Researcher: The target is a DUF982 domain-containing protein from the Rhizobium/Agrobacterium group: MIIVLMIAEANHAIAPLKIEWGSFETLSTVEGLARCLIDQWPADCTTDAYVTALMVCAAVLTGGDEDTAEDARAAFVDAAHEVGLSVSPDDDFI

The starting nanobody, numbered sequentially along its chain, is: QVQLVESGGGLVQAGGSLRLSCAASGRTSSIFGMGWFRQAPGKERDIVAAIIKPRGTTYYADSVKGRFTISRDNAKNTVYLQMNSLKPEDTAVYYCNALLDLGGLDGPFMSWGQGTQVTVSS

The predicted pose of the binder on its target:
């Protein structure tokens, strides 16, 4: 078990995203993006873009330096838009 | 709470093939997906392939597409990585990974195996 991955780091923060399905929550970390992909994503919407988003999130959380939190956010947005799930920036969430 | 055991690594000549296996045990009902990462000396751990529980959707890194195939045997809670047309640049420690469905609970998203060495000689 890698305890370090359970301690939130500032470099896992993202510009906030409001989701318009499931919990209708605001996501502010890569951990939050990953949980949404796993727990709240419609099962019939797991496309190549979805898998890419999930894998980018995993790479960031594993501590590699090739992918950034912003990369995970962008991949998440692309995956959501591909299947018609509505997301928007949440500028009021600071 | 999920244990992963890799097997099947070894030494192989360029152009050859290997099949890696990863058997999961423990709270396997929490597994959302399984996959393989690899790490060469001095490099970061990179995604190789993954297979996701819903519909069995697969992912492959560009460097392995057409050469590697991931598959799963749900009855055995085991995933396989068939590696064909191996190249010296495929030399790395290969790690099995499981993505965990937490059902909204806090906790680790991933479980890792101990790794298995693959060495491809020219």
């Amino acid at each position: 078990m890698i305890i370090v991955l359970m301690i939130a780091e500032a470099n896992h923060a993202i510009a906030p995203l409001k989701i318009e399905w499931g919990s209708f929550e605001t996501l502010s970390t890569v951990e939050g993006l990953a949980r949404c992909l796993i727990d709240q994503w419609p099962a019939d919407c797991t496309t190549d873009a979805y898998v890419t988003a999930l894998m980018v999130c995993a790479a960031v959380l594993t501590g590699g330096d090739e992918d950034t939190a912003e990369d995970a956010r962008a991949a998440f947005v692309d995956a959501a838009h591909e299947v018609g799930l509505s997301v928007s920036p949440d500028d009021d969430f600071i | 709470q999920v244990q992963l055991v890799e097997s099947g690594g070894g030494l192989v000549q360029a152009g050859g093939s290997l099949r890696l296996s990863c058997a999961a045990s423990g709270r396997t009902s929490s597994i959302f997906g399984m996959g393989w990462f690899r790490q060469a000396p001095g490099k970061e751990r990179d995604i190789v392939a993954a297979i996701i529980k819903p519909r069995g959707t697969t992912y492959y890194a560009d460097s392995v597409k057409g050469r590697f195939t991931i598959s799963r045997d749900n009855a055995k809670n085991t995933v396989y990585l068939q590696m064909n047309s191996l190249k010296p640049e495929d030399t790395a420690v290969y790690y099995c990974n499981a993505l965990l469905d937490l059902g909204g609970l806090d906790g680790p998203f991933m479980s890792w195996g101990q790794g298995t060495q693959v060495t491809v000689s020219s």

Where do they meet?

Modeller: On a mostly helical surface. The target's I38, Y50, V51, L54, M55, A58 and L61 form a hydrophobic patch, bordered by charged residues including R35, D39 and D48. All structures and binding effects here come from evaluating computer-built interfaces, not from measurement.

Researcher: With the starting design as the reference, what does F32R/P54D/D106G do?

Modeller: It is expected to reduce affinity, and the variant has no reliable docked position. In the reference, CDR1's F32 lies against target I38, Y50 and L54, CDR2's P54 meets target T46, and CDR3's D106 forms a salt bridge with target R35. Arginine may suit that hydrophobic patch poorly, but the three effects cannot be separated.

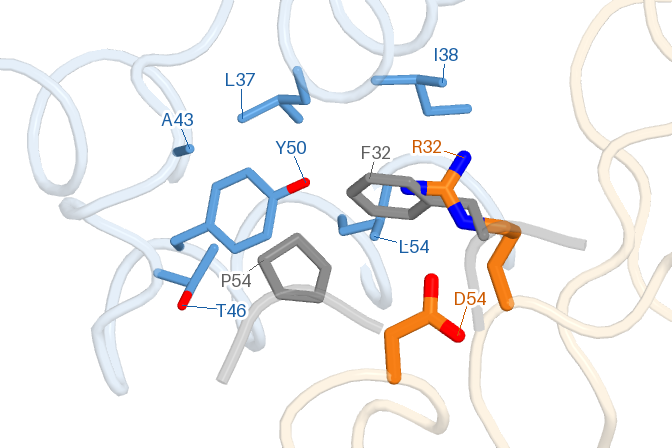
F32R and P54D near target I38, T46, Y50 and L54, with old side chains gray, new ones orange and target residues blue. Throughout, dashed lines are the polar contacts of just the one model drawn; some don't hold up in repeat predictions, and the text doesn't count them.

Researcher: And A50P/Y59R/F109D?

Modeller: The modelled interface deteriorates, again with no dependable placement. CDR2's A50 and Y59 originally cover target M55, with Y59 also on V51, while CDR3's F109 spans target E31, A34, R35 and L61. Charges replace two aromatic rings and proline may distort a strand, so any of them could contribute.

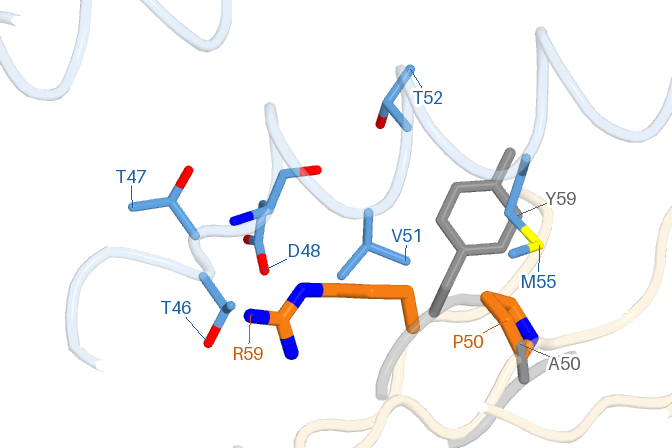
Y59R and A50P near target V51 and M55, with the variant overlaid on the earlier design's pose.

Researcher: What about G103N/D106E in CDR3?

Modeller: That is predicted to be neutral. Asparagine, like glycine, only grazes target D39. Glutamate loses the salt bridge to target R35, which suggests the bridge matters little. The reference stays.

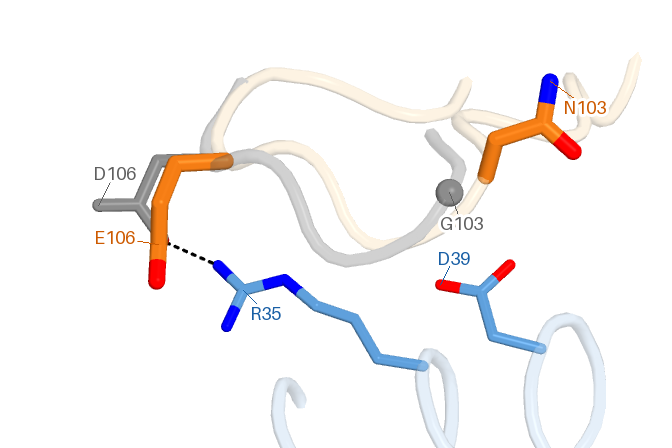
G103N and D106E with target R35 and D39.

Researcher: F109L on its own?

Modeller: It is expected to enhance affinity and becomes the reference. Leucine keeps only target R35 from the ring's former partners. Framework F37 gains target T62, while the binder's I52 loses target V51. A smaller hydrophobic side chain may let the binder settle more comfortably, though the contacts alone do not explain the gain.

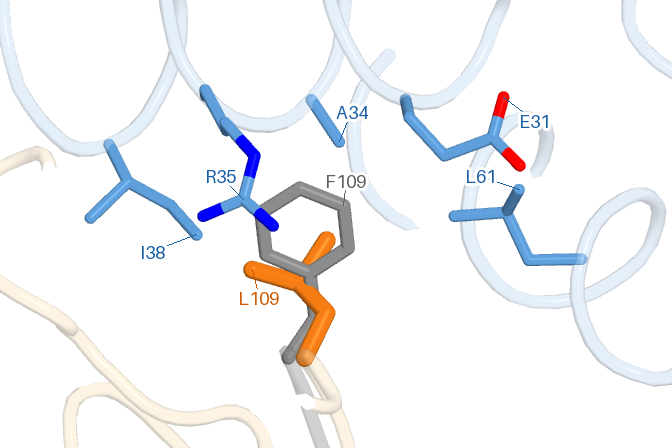
F109L beside target E31, A34, R35 and L61.

Researcher: How does F32H compare?

Modeller: Predicted affinity is essentially unchanged, so it is not kept. Histidine stays against target I38 but gives up L54 and forms a hydrogen bond to target Y50. The polar contact may roughly offset the lost hydrophobic one.

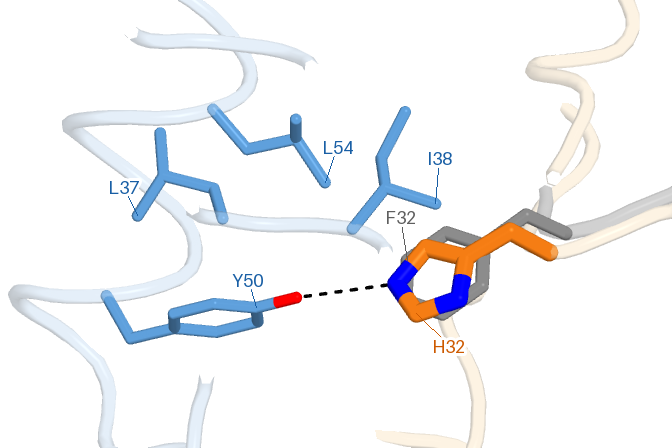
F32H among target I38, Y50 and L54.

Researcher: And A50V/Y59R/L102Y?

Modeller: This is predicted to be strongly deleterious, and the variant cannot be placed with confidence. It changes two residues covering target M55, along with CDR3's L102, which just brushes target R35. Crowding or the loss of the Y59 ring could be responsible, but neither is isolated.

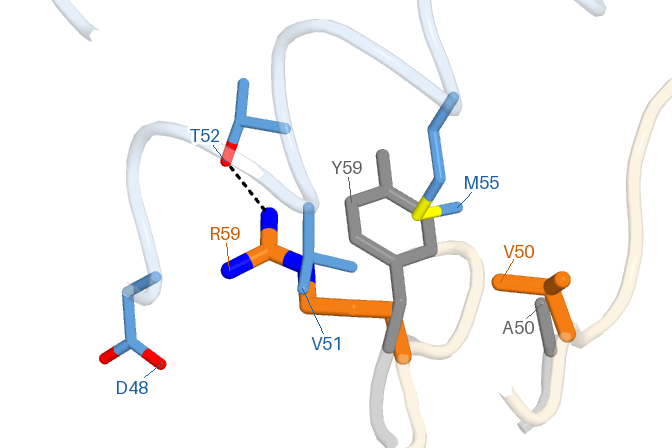
Y59R and A50V near target V51, T52 and M55.

Researcher: What happens with L102I/L109I?

Modeller: The modelled interface deteriorates. Both leucines reach target R35, L102 only faintly, whereas neither isoleucine holds a consistent contact. Framework R45 also loses target T62. Isoleucine branches closer to the backbone, so shape may matter at one or both positions.

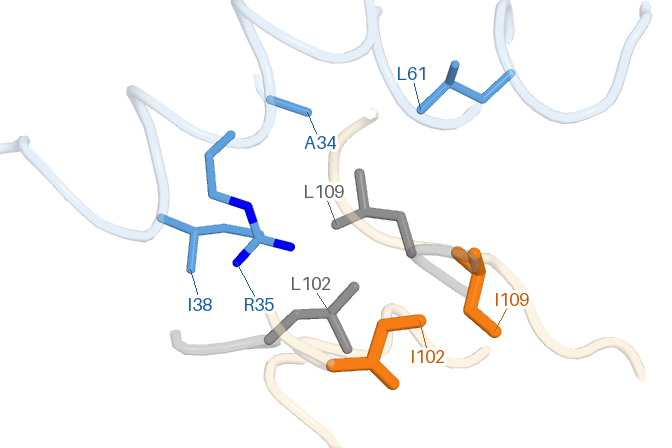
L109I and L102I near target A34, R35 and I38.

Researcher: What about D101S in CDR3?

Modeller: It is predicted to be beneficial and is carried forward. The aspartate rests against target I38, close to the like charge of target D39. Serine gives up the I38 contact and forms a hydrogen bond to D39, plausibly turning a repulsion into an attraction.

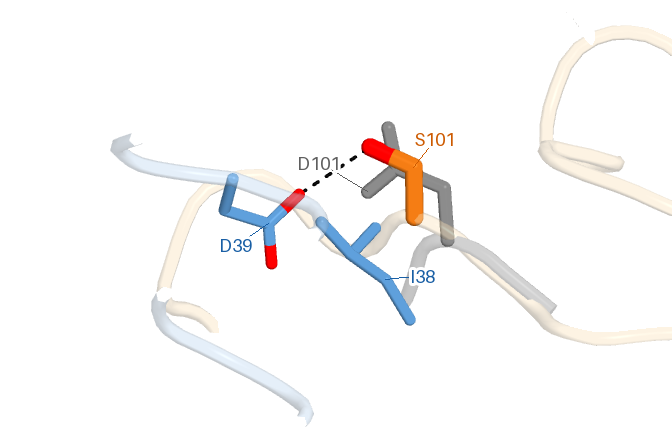
D101S beside target I38 and D39.

Researcher: And G103R?

Modeller: The modelled interface is about as good as before, so the reference stands. Glycine and arginine both hydrogen-bond to target D39 through the backbone. The added positive charge makes no salt bridge.

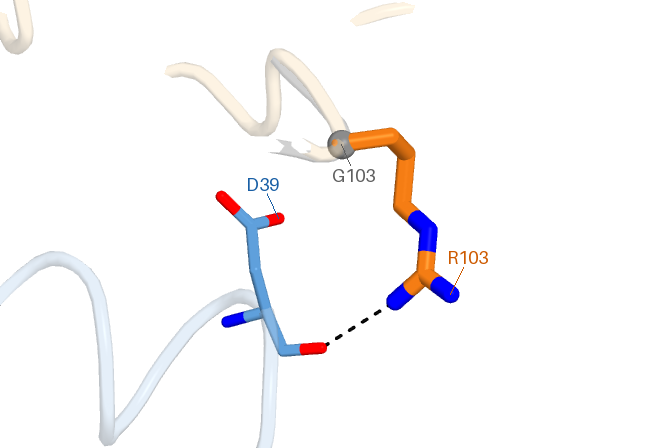
G103R with target D39.

Researcher: How about R55G/L102A/G103R?

Modeller: That is predicted to be neutral and is not adopted. CDR2's R55 loses its hydrogen bond to target T46. In CDR3, the backbone bond to target D39 shifts from position 103 to A102, so the loop seems able to satisfy D39 in more than one way.

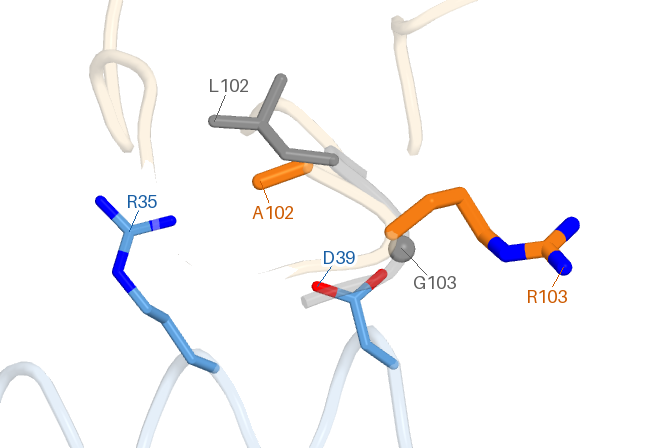
L102A and G103R near target R35 and D39.

Researcher: What does F32H/G33S/L102G do?

Modeller: The modelled interface improves, making this the reference. H32 hydrogen-bonds to target Y50, neighbouring S33 lightly meets target M55, and G102 makes a backbone bond to target D39 where leucine had only glancing contacts. The binder's F37 and L99 also gain target A58, though its P54 loses target T46. F32H alone was neutral on an earlier reference, but no single substitution can be credited.

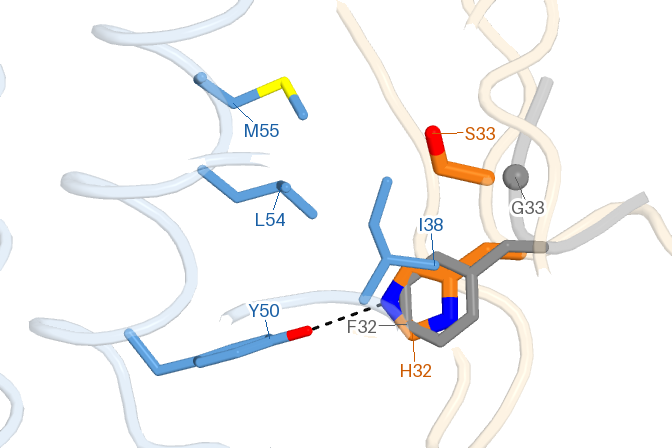
F32H and G33S near target I38, Y50, L54 and M55.

Researcher: And S33N?

Modeller: It is expected to reduce affinity sharply. Asparagine skims target L54 as well as M55, and the binder's L99 loses target A58. A larger polar group probably fits badly over these hydrophobic residues and disturbs the packing nearby.

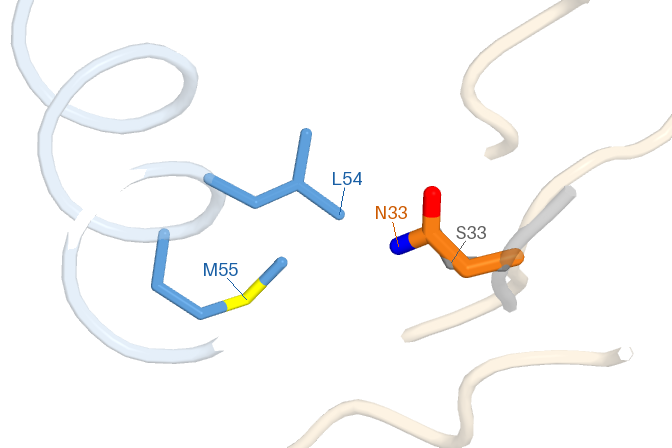
S33N beside target L54 and M55.

Researcher: What does G103R do on this reference?

Modeller: No real change in affinity is expected, and glycine stays. A faint contact with target R35 gives way to an equally faint one with target D39.

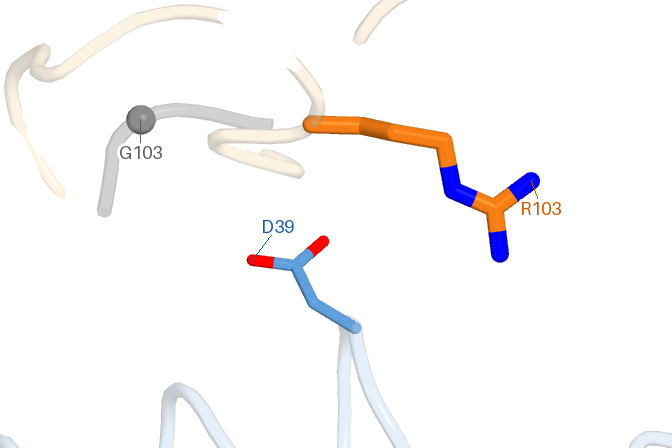
G103R near target D39, with the old binder overlaid on the new pose.

Researcher: G107N, further along CDR3?

Modeller: It is predicted to be neutral and is left out. Glycine's backbone bond to target R35 fades to a marginal contact, and framework F37 loses target A58. The contacts do not show why those losses cost so little.

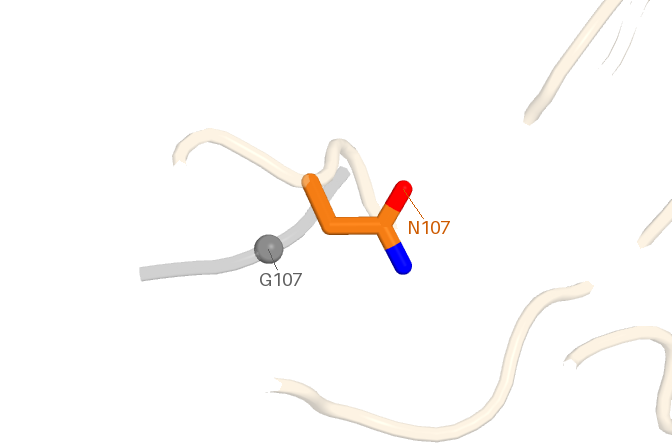
G107N, with no target residue close enough to be drawn.

Researcher: How does A50R/I52T/L109Y fare?

Modeller: The modelled interface deteriorates badly, leaving no trustworthy pose. In the reference, A50 meets target M55, I52 meets target V51, and L109 meets target A34 and R35. All three become more polar and two grow larger, which probably suits this surface poorly, although their separate effects are unknown.

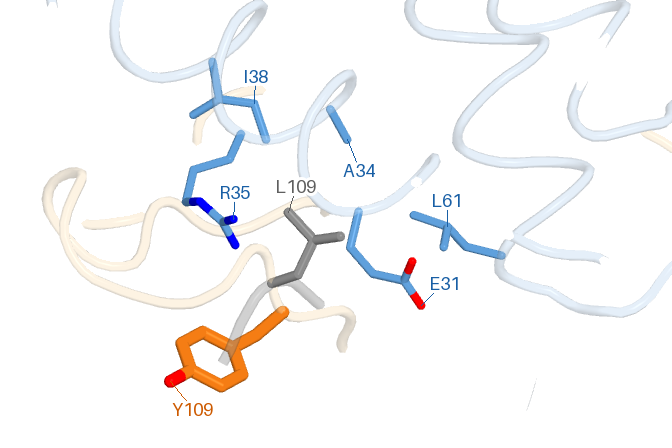
L109Y near target E31, A34, R35 and L61.

Researcher: What about T57A/G103R?

Modeller: The pair is expected to enhance affinity and becomes the reference. In CDR2, alanine loosens threonine's contact with target V51, while P54 regains target T46 and R55 forms a salt bridge with target D48. R103 makes a backbone bond to target D39. Since G103R alone is neutral on the same background, the gain appears to need T57A, alone or in combination, perhaps because it lets CDR2 shift.

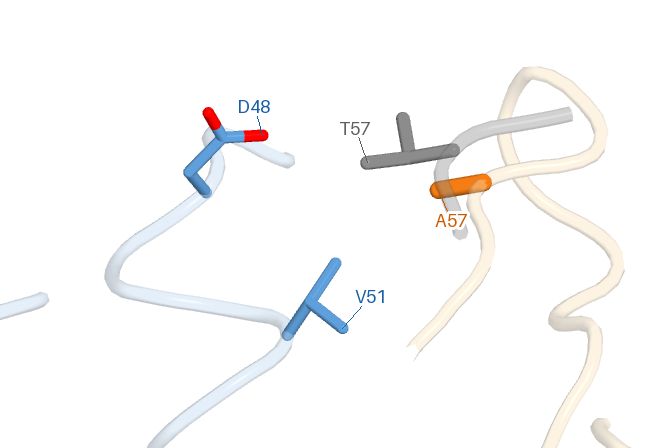
T57A near target D48 and V51.

Researcher: And L99Y in CDR3?

Modeller: A large drop in affinity is predicted. Leucine sits against target L54 and A58. Tyrosine also reaches target A34, I38 and M55 and hydrogen-bonds to the backbone of L54 and A58, but the binder's R55 loses its salt bridge to target D48. Despite the extra contacts, the ring may be too bulky for the rest of the binder to seat well.

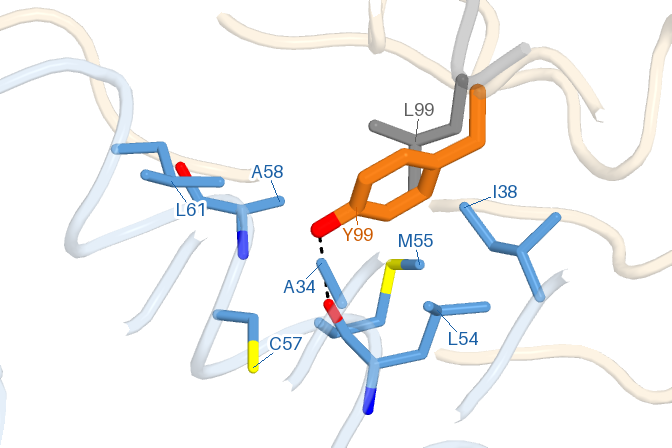
L99Y among target A34, I38, L54, M55 and A58.

Researcher: What does Y59K do?

Modeller: It is predicted to be highly deleterious. Lysine keeps target V51 and adds a hydrogen bond to target T52, but loses M55. That bond apparently cannot replace an aromatic ring over the methionine, which also fits the outcomes of both variants containing Y59R.

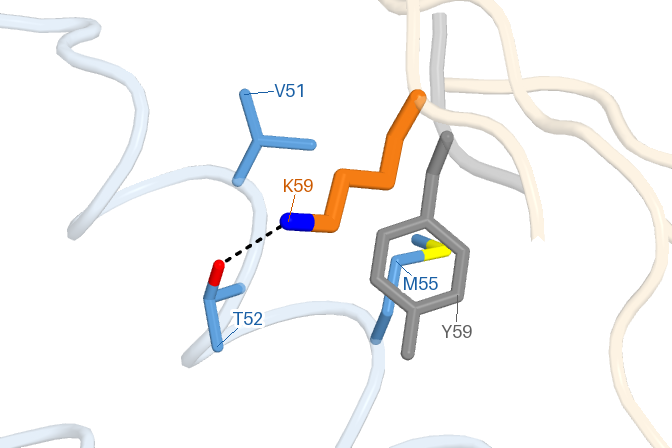
Y59K beside target V51, T52 and M55.

Researcher: Which design is best overall?

Modeller: The one carrying F32H/G33S/T57A/D101S/L102G/G103R/F109L. It has a confidently modelled interface and is predicted to bind far better than the start: QVQLVESGGGLVQAGGSLRLSCAASGRTSSIHSMGWFRQAPGKERDIVAAIIKPRGATYYADSVKGRFTISRDNAKNTVYLQMNSLKPEDTAVYYCNALLSGRGLDGPLMSWGQGTQVTVSS

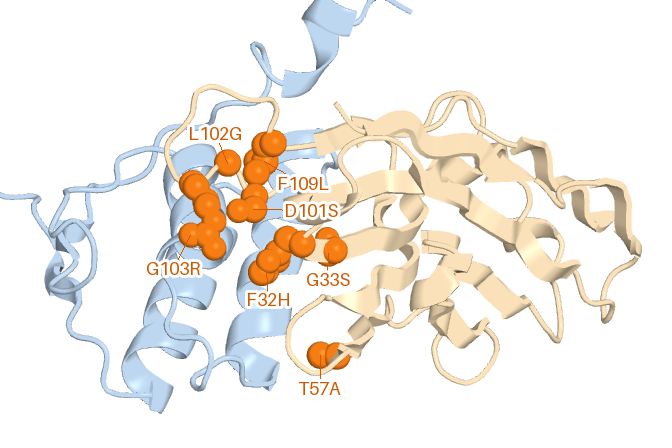
The final complex, with the target pale blue, the binder pale orange and side chains that differ from the start as orange spheres.

Researcher: So what does this target want from a binder?

Modeller: The predictions favor close-fitting hydrophobic cover over target V51, L54, M55 and A58, supplied by the binder's I47, A50, I52, Y59, L99 and M110, with framework F37 and W112 against target T62. They favor tyrosine over lysine at binder position 59, leucine over tyrosine at 99, and leucine over phenylalanine at 109. Position 32 accepts phenylalanine or histidine, while 33 does best kept small.

At the rim, they favor a small, uncharged hydrogen-bonding residue at binder position 101, with the adjoining backbone also engaging target D39. Alanine at binder position 57 accompanies a salt bridge from R55 to target D48, while positions 103, 106 and 107 tolerate some change. The things to avoid are an acidic side chain beside target D39, and extra bulk or charge over the hydrophobic patch, even when it brings new hydrogen bonds.